# Side chains at the interface of a methyltransferase minibinder

The target was 3-demethylubiquinone-9 3-methyltransferase.

Target sequence: MTVIYPYLTFENAKEAMTYYEQDFGAQIIYHEALTKEQAESLGLPVDQLSQTTMRGEIMIAGQKIICADATMGNPQTSTLISILLDFEEEEDKARDLFNRLAKSENQRVTVPFGDWILNNVMGQVVDKYGITWLISANKQG

Starting minibinder: SGERRARFERMFGRLIRLANQKLKVQDYENFSRPFNKFEASLKELEREHPEADLTPDERELLDSARKGHKNMKKARDFLKAQQ

In silico complex, binder last:
């Protein structure tokens, strides 16, 4: 069965994973640093390998997201791709996450959490790395 | 009545598409144009389908669009204040 995962690259994915843990309530489930050989073959420094990320995995709202260091170019953000967290019938969980995100200046609220068309509730934030998150659920009553 | 229902569904479908077209909002300018189109389309639907002519399920759909419109207006105002 084919699966799709968001694959996010950062200048320092270990720092980003900590940010998502702290602000989004993410669970860090895997972290693999570059080996010395990998860093050498890429022309990267080998003096802080434990701070590098070849592949990291976090869970947000039960969904796996892959994180890695940007080794071949500068990461850039755009409005072309966004992440939708659809909580379906779990409106309270969607509201709790949105409220958590709205409390800090690390995220910019672009759509306040509230009613949307077809009896949905929805809110939208841009995180500190410029990634847009849509948080939605079916309205309960 | 079948033709009226089909017309309602087409007009409401346009509201759905407009609401979904641009939620990846970075600033006021990119939000205001799809918002203005949504608002105009909602007004047109209300003019062509008086509430007395709507079925209960059509009224629920219209009410949901009105609630969404209110929150979209809040989002527009929120983005404008950030400029």
């Amino acid at each position: 069965m084919t699966v799709i995962y968001p694959y996010l690259t950062f200048e320092n994915a270990k720092e980003a994973m900590t940010y998502y843990e702290q602000d989004f309530g993410a669970q860090i489930i895997y972290h693999e640093a570059l080996t010395k050989e990998q860093a050498e073959s890429l022309g990267l420094p080998v003096d802080q390998l434990s701070q590098t990320t070849m592949r990291g995995e976090i869970m947000i709202a039960g969904q796996k997201i892959i994180c890695a260091d940007a080794t071949m170019g500068n990461p850039q953000t755009s409005t072309l791709i966004s992440i939708l967290l659809d909580f379906e019938e779990e409106e309270d969980k969607a509201r709790d996450l949105f409220n958590r995100l709205a409390k800090s200046e690390n995220q910019r609220v672009t759509v306040p959490f509230g009613d949307w068309i077809l009896n949905n509730v929805m809110g939208q934030v841009v995180d500190k790395y410029g990634i847009t998150w849509l948080i939605s659920a079916n309205k309960q009553g | 009545s079948g033709e009226r229902r089909a017309r309602f569904e087409r007009m409401f479908g346009r509201l759905i598409r407009l609401a979904n077209q641009k939620l990846k909002v970075q600033d006021y300018e990119n939000f205001s144009r799809p918002f203005n189109k949504f608002e105009a389309s909602l007004k047109e639907l209300e003019r062509e389908h008086p509430e007395a002519d709507l079925t209960p399920d059509e009224r629920e759909l219209l009410d949901s669009a009105r609630k969404g419109h209110k929150n979209m207006k809040k989002a527009r105002d929120f983005l404008k204040a950030q400029q």

All structures and outcomes here were computed predictions rather than measurements.

## The third helix and the loop after the first

The design with isoleucine in place of Ala75 was predicted to bind more loosely than the starting sequence. Ala75, on the binder's third helix, had rested against the target's Val111, whereas the isoleucine version could not be placed on the target with confidence. Both side chains are hydrophobic, so the likely problem was fitting a larger, branched one into the space of a methyl group.

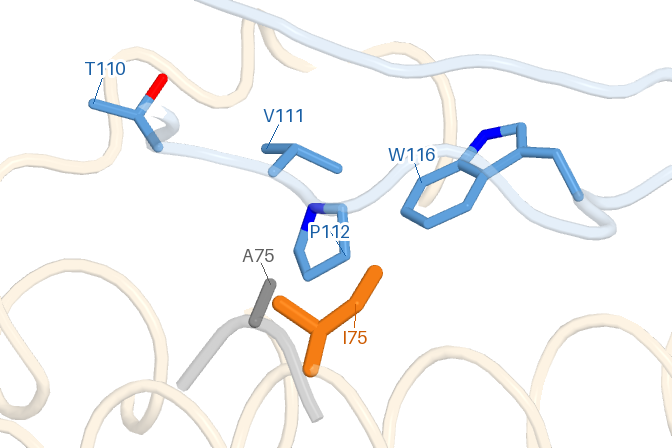
Isoleucine (orange) in place of Ala75 (gray), with target residues Thr110, Val111, Pro112 and Trp116 in blue. In every panel, a dashed line is a polar contact in that particular model; only those that persist from model to model count as bonds in the text.

With methionine in place of Gln26, in the binder's loop, predicted affinity came out about the same. Glutamine had lain against the target's Thr79 and Val126 and hydrogen bonded to Thr132. Methionine kept only the Val126 contact and a backbone hydrogen bond to the target's Arg108, and the binder's Phe12 lost touch with the target's Leu118. The glutamine amide therefore seemed dispensable, but with nothing gained, the starting sequence remained the best design so far.

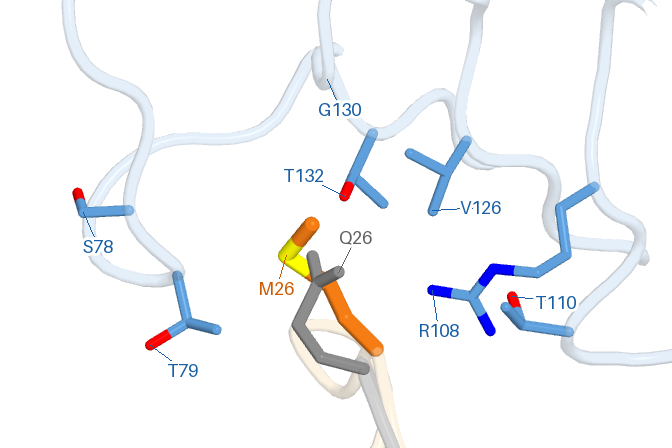
Methionine in place of Gln26, with target residues including Thr79, Arg108, Val126 and Thr132.

Glutamate in place of Ser64, on the third helix, was expected to lower affinity. The serine had hydrogen bonded to the backbone of the target's Leu118 while nestling against Leu118 and Asn119. No reliable arrangement emerged with glutamate. A short hydroxyl can donate a hydrogen bond at close range, a job that a long, negatively charged side chain probably could not take over.

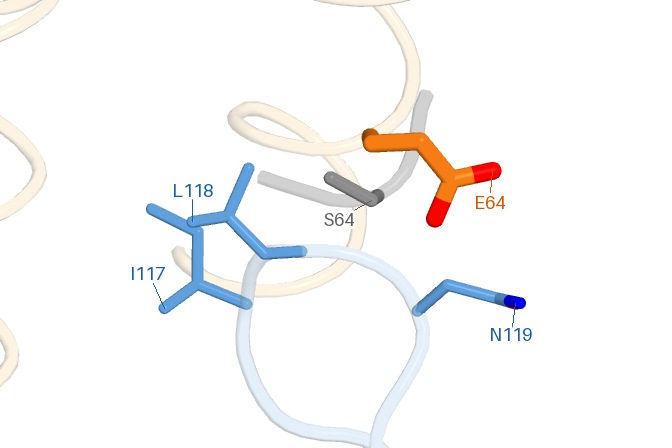
Glutamate in place of Ser64, beside the target's Ile117, Leu118 and Asn119.

Phenylalanine in place of Leu23 sent predicted binding down against the best design so far. This loop leucine had touched a hydrophobic cluster of the target's Trp116, Met122 and Leu134, and its backbone had hydrogen bonded to Gln124. With phenylalanine, the binder's placement became uncertain, suggesting that the cluster suited leucine's shape better than a broad, rigid ring.

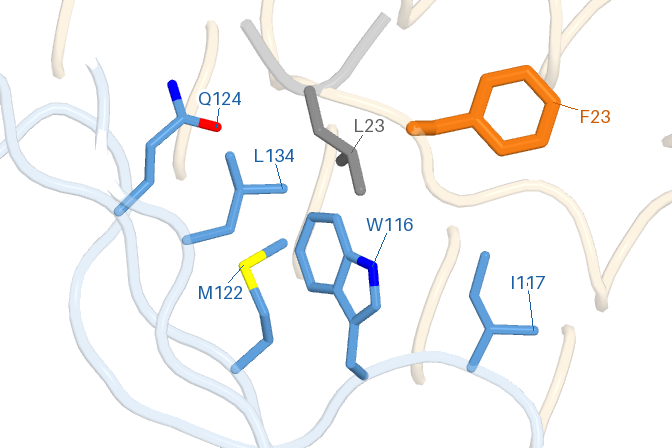
Phenylalanine in place of Leu23, with the target's Trp116, Ile117, Met122, Gln124 and Leu134.

The sequence carrying tyrosine in place of Gly68 was modelled as binding more loosely. Gly68, on the third helix, had only grazed the target's Asp115, Trp116 and Ile117, and the tyrosine design gave no trustworthy complex. Having no side chain here may have been what let the helix lie close to the target strand.

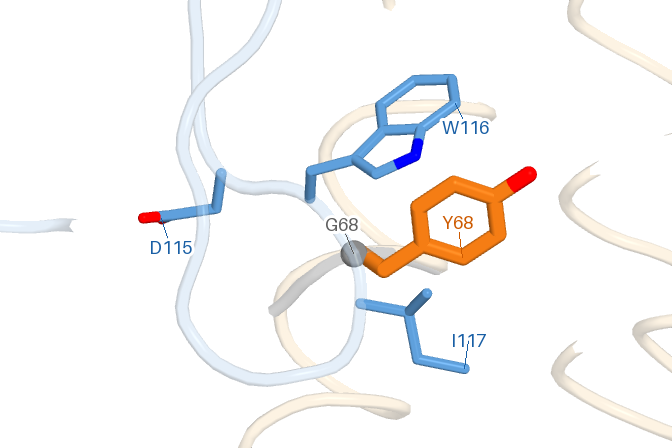
Tyrosine in place of Gly68, next to the target's Asp115, Trp116 and Ile117.

With glycine in place of Lys24, predicted affinity turned out far higher. Lysine had leaned on the target's Thr79, while glycine made a backbone hydrogen bond to the target's Gln124. The binder's Gln26 also gained a hydrogen bond to the backbone of the target's Gly130, although its Ala65 lost contact with the target's Ile117. Glycine can adopt backbone angles that are costly for other residues, which may have let the loop settle against the target. This became the best design so far, and Gly24 was carried forward.

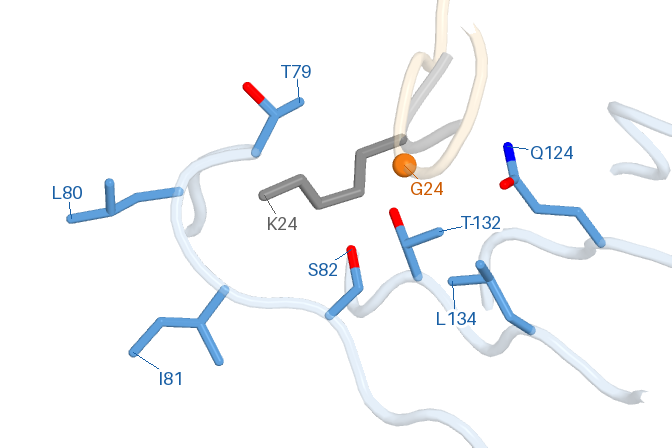
Glycine in place of Lys24, with target residues including Thr79, Ser82, Gln124 and Leu134.

Tyrosine in place of Gln82, at the end of the third helix, was expected to reduce affinity relative to the Gly24 design. Glutamine had sat against the target's Arg108 and hydrogen bonded both to it and to the backbone of Val109. Tyrosine still touched Arg108 but made neither bond, so those polar links were probably what this position contributed.

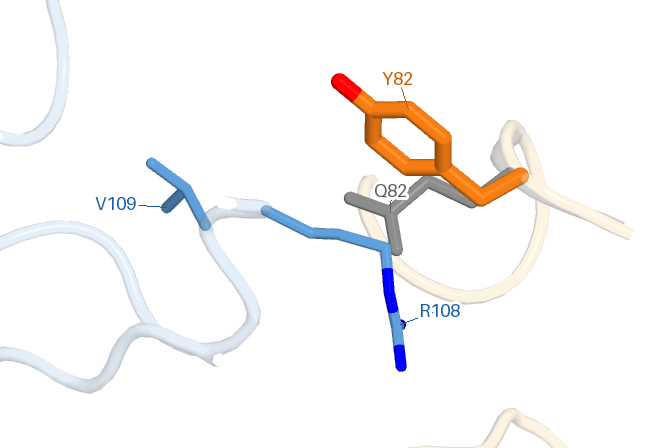
Tyrosine in place of Gln82, beside the target's Arg108 and Val109.

## The first helix, opposite the target's Trp116 and Ile117

Leucine in place of Ala19 took predicted binding far below that of the best design so far. The binder's alanine had been tucked against the target's Trp116 and Ile117, and with leucine no dependable binding position was found. Those two bulky target residues plausibly left little room, even for a side chain that matched their oily character.

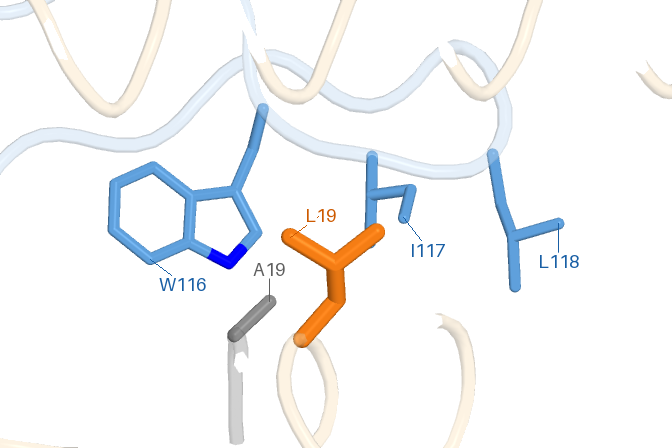
Leucine in place of Ala19, laid onto the earlier design's pose, with the target's Trp116, Ile117 and Leu118.

The design with valine in place of Leu15 was predicted to bind far more loosely. Leucine had only brushed the target's Ile117, and valine made no consistent contact. Elsewhere, the binder's Phe12 came away from the target's Ile117, and its Lys22 from the target's Trp116. So light a direct contact hardly explained so large a drop. Leucine may have helped position the first helix, a role less suited to valine, which is shorter and less comfortable in helices.

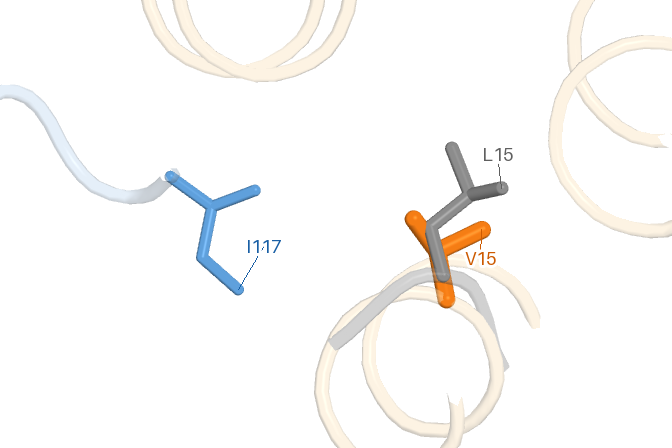
Valine in place of Leu15, near the target's Ile117.

With glutamate in place of the same Leu15, computed affinity was also far lower. Where leucine had sat at the edge of the target's Ile117, there was now no convincing complex to inspect. Glutamate forms helices readily, so helix preference alone could not cover both results. A need for leucine's particular hydrophobic bulk would fit them better.

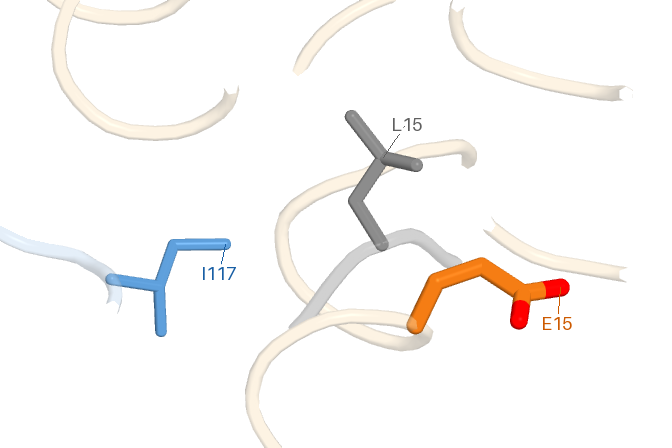
Glutamate in place of Leu15, laid onto the earlier design's pose, with the target's Ile117.

## The loop and the far end of the third helix

Serine in place of Val25, in the binder's loop, was expected to weaken binding. Both residues made the same backbone hydrogen bond to the target's Gln124, and the serine design even added a contact between the binder's Phe31 and the target's Trp116. The contacts did not account for the loss, though a nonpolar side chain may have helped the loop hold its shape.

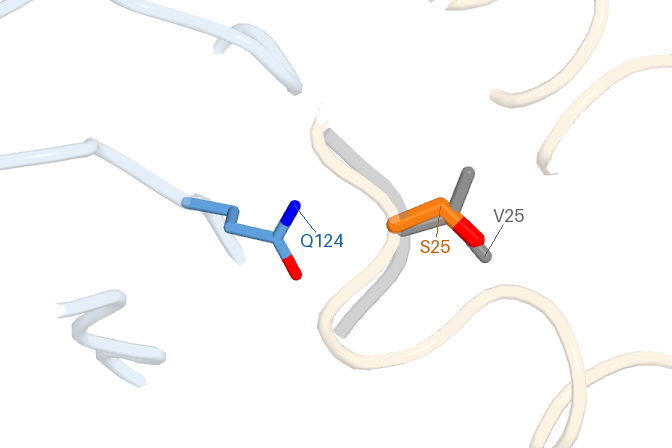
Serine in place of Val25, beside the target's Gln124.

Asparagine in place of Phe78 moved predicted binding up from the best design so far. The phenylalanine ring, on the third helix, had lain against the target's Val109 and Pro112. Asparagine traded that packing for a hydrogen bond to the backbone of Val109. An available backbone group on a strand is a natural partner for a small amide, which may have suited this spot better than a large ring. Asn78 was carried forward alongside Gly24, in a design where the binder's Ala65 also regained contact with the target's Ile117.

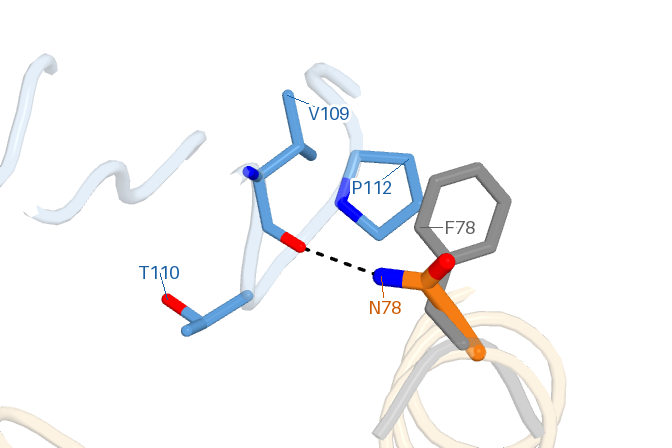
Asparagine in place of Phe78, with the target's Val109, Thr110 and Pro112.

The sequence containing threonine in place of Gly24 was modelled as binding less tightly. Glycine's backbone hydrogen bond to the target's Gln124 disappeared, and threonine only skimmed Gln124 and Leu134. The binder also lost a hydrogen bond from Glu60 to the target's Asn119 and the contact from Ala65 to the target's Ile117. With both lysine and threonine faring worse than glycine, the loop appeared to need either flexibility or the absence of a side chain here.

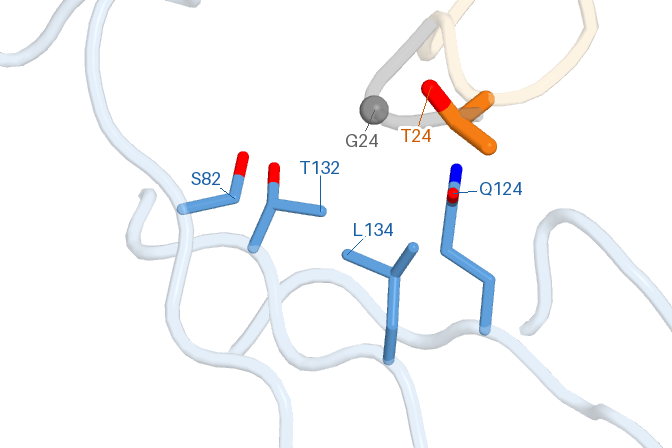
Threonine in place of Gly24, with the target's Ser82, Gln124, Thr132 and Leu134.

With valine in place of Gln26, predicted affinity was essentially unchanged. Valine kept the backbone hydrogen bond to the target's Arg108 and the contacts with Thr79 and Val126. It gave up the hydrogen bond to the target's Thr132, but pressed against both that residue and Thr110. As with methionine, the backbone bond and some packing on Val126 seemed sufficient. Gln26 was retained.

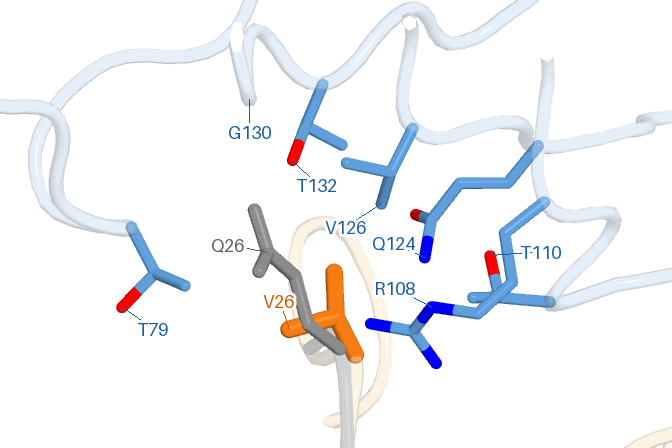
Valine in place of Gln26, with target residues including Thr79, Arg108, Thr110, Val126 and Thr132.

## Along the first helix and into the loop

Leucine in place of Lys22, at the end of the binder's first helix, was expected to raise affinity. In the best design so far, lysine had made only glancing contact with the target's Trp116, whereas leucine sat firmly against it. The broad indole ring of tryptophan probably made a better partner for a compact hydrophobic group than for a flexible, charged one. Leu22 joined Gly24 and Asn78 in the new best design so far.

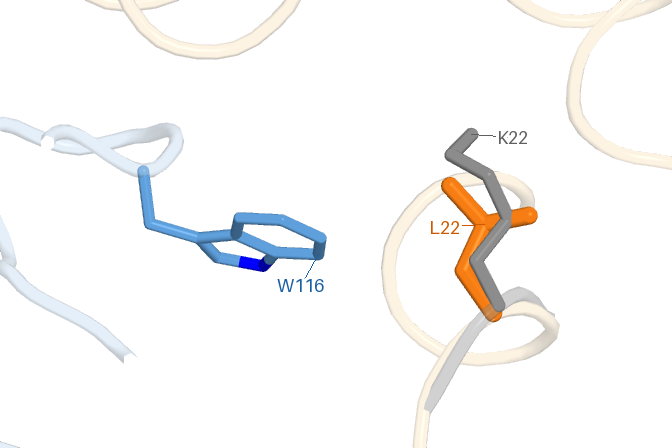
Leucine in place of Lys22, beside the target's Trp116.

Lysine in place of Ala19 brought predicted binding down. By this stage alanine touched the target's Trp116 and Ile117 only lightly. Lysine engaged both, and the binder's Ile16 picked up a contact with Ile117 as well. However, the binder's Leu22 lost the target's Trp116, and its Leu23 lost the target's Met122. Together with the leucine result at position 19, this suggested that extra bulk there crowded out more useful packing.

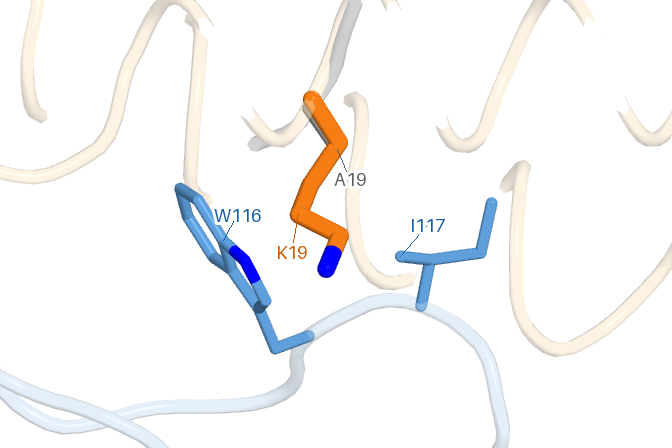
Lysine in place of Ala19, with the target's Trp116 and Ile117.

The design with leucine in place of Val25 was predicted to bind about as tightly as the best design so far. The backbone hydrogen bond to the target's Gln124 persisted, as it had with serine. Since leucine was tolerated and serine was not, hydrophobic character seemed to matter more than exact shape. Val25 stayed.

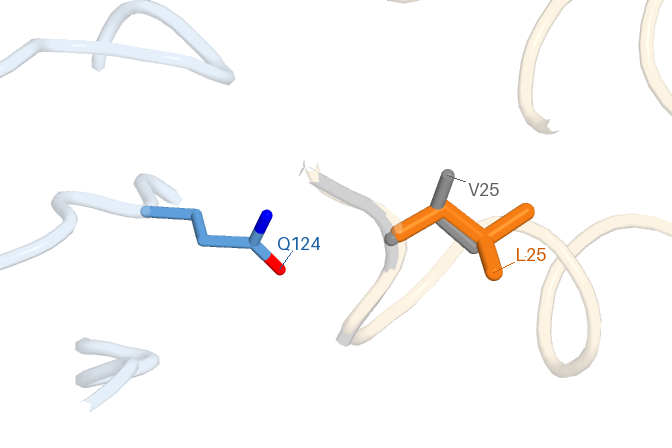
Leucine in place of Val25, next to the target's Gln124.

Tyrosine in place of Phe12, on the first helix, left predicted binding flat. Either ring lay against the target's Ile117 and Leu118, so the added hydroxyl apparently did little to disturb that packing. The binder's Ser64 gained a hydrogen bond to the backbone of the target's Asn119 and stopped packing against Leu118. Phe12 was kept.

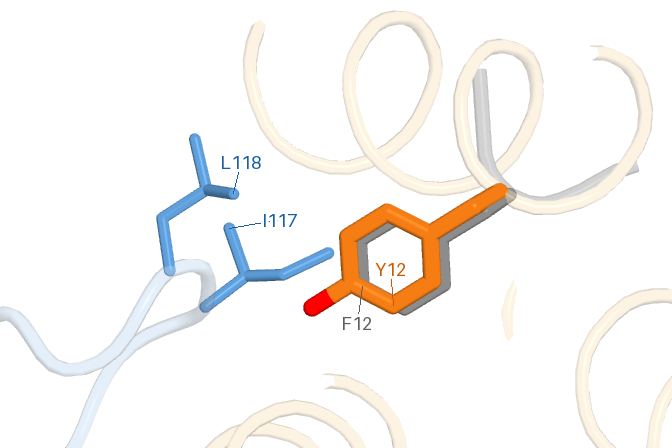
Tyrosine in place of Phe12, with the target's Ile117 and Leu118.

## The interface as a whole

The best design overall had leucine in place of Lys22, glycine in place of Lys24 and asparagine in place of Phe78. It was predicted to bind far better than the starting sequence, with a confidently modelled interface.

Final sequence: SGERRARFERMFGRLIRLANQLLGVQDYENFSRPFNKFEASLKELEREHPEADLTPDERELLDSARKGHKNMKKARDNLKAQQ

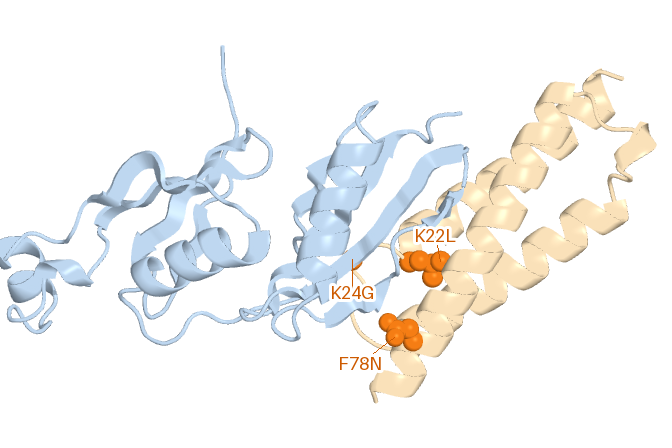
The whole final complex, with the target in pale blue, the binder in pale orange and the side chains that differ from the start as orange spheres.

The predictions favored a binder that surrounded the target's Trp116, Ile117 and Leu118 with hydrophobic side chains. Binder residues Leu22, Leu23 and Met72 met the tryptophan, with Leu23 also reaching the target's Met122 and Leu134. The binder's Phe12, Ile16, Phe38 and Ala65 covered the other two, and either phenylalanine or tyrosine served at position 12. Leucine was strongly preferred to valine or glutamate at binder position 15, despite its slight direct contact.

In the binder's loop, they favored backbone hydrogen bonds to the target's Gln124 and Arg108, with glycine at 24 and a hydrophobic residue at 25, while position 26 accepted glutamine, methionine or valine. Along the third helix, they favored neutral polar side chains able to reach the target's backbone: Ser64 to the target's Leu118, and Asn78 and Gln82 to its Val109.

The main thing to avoid, by these predictions, was added bulk where the binder already lay close to the target. Its Ala19, Gly68 and Ala75 were best left small, Ser64 did better than a long acidic residue, and aromatic rings were disfavored at binder positions 23, 78 and 82.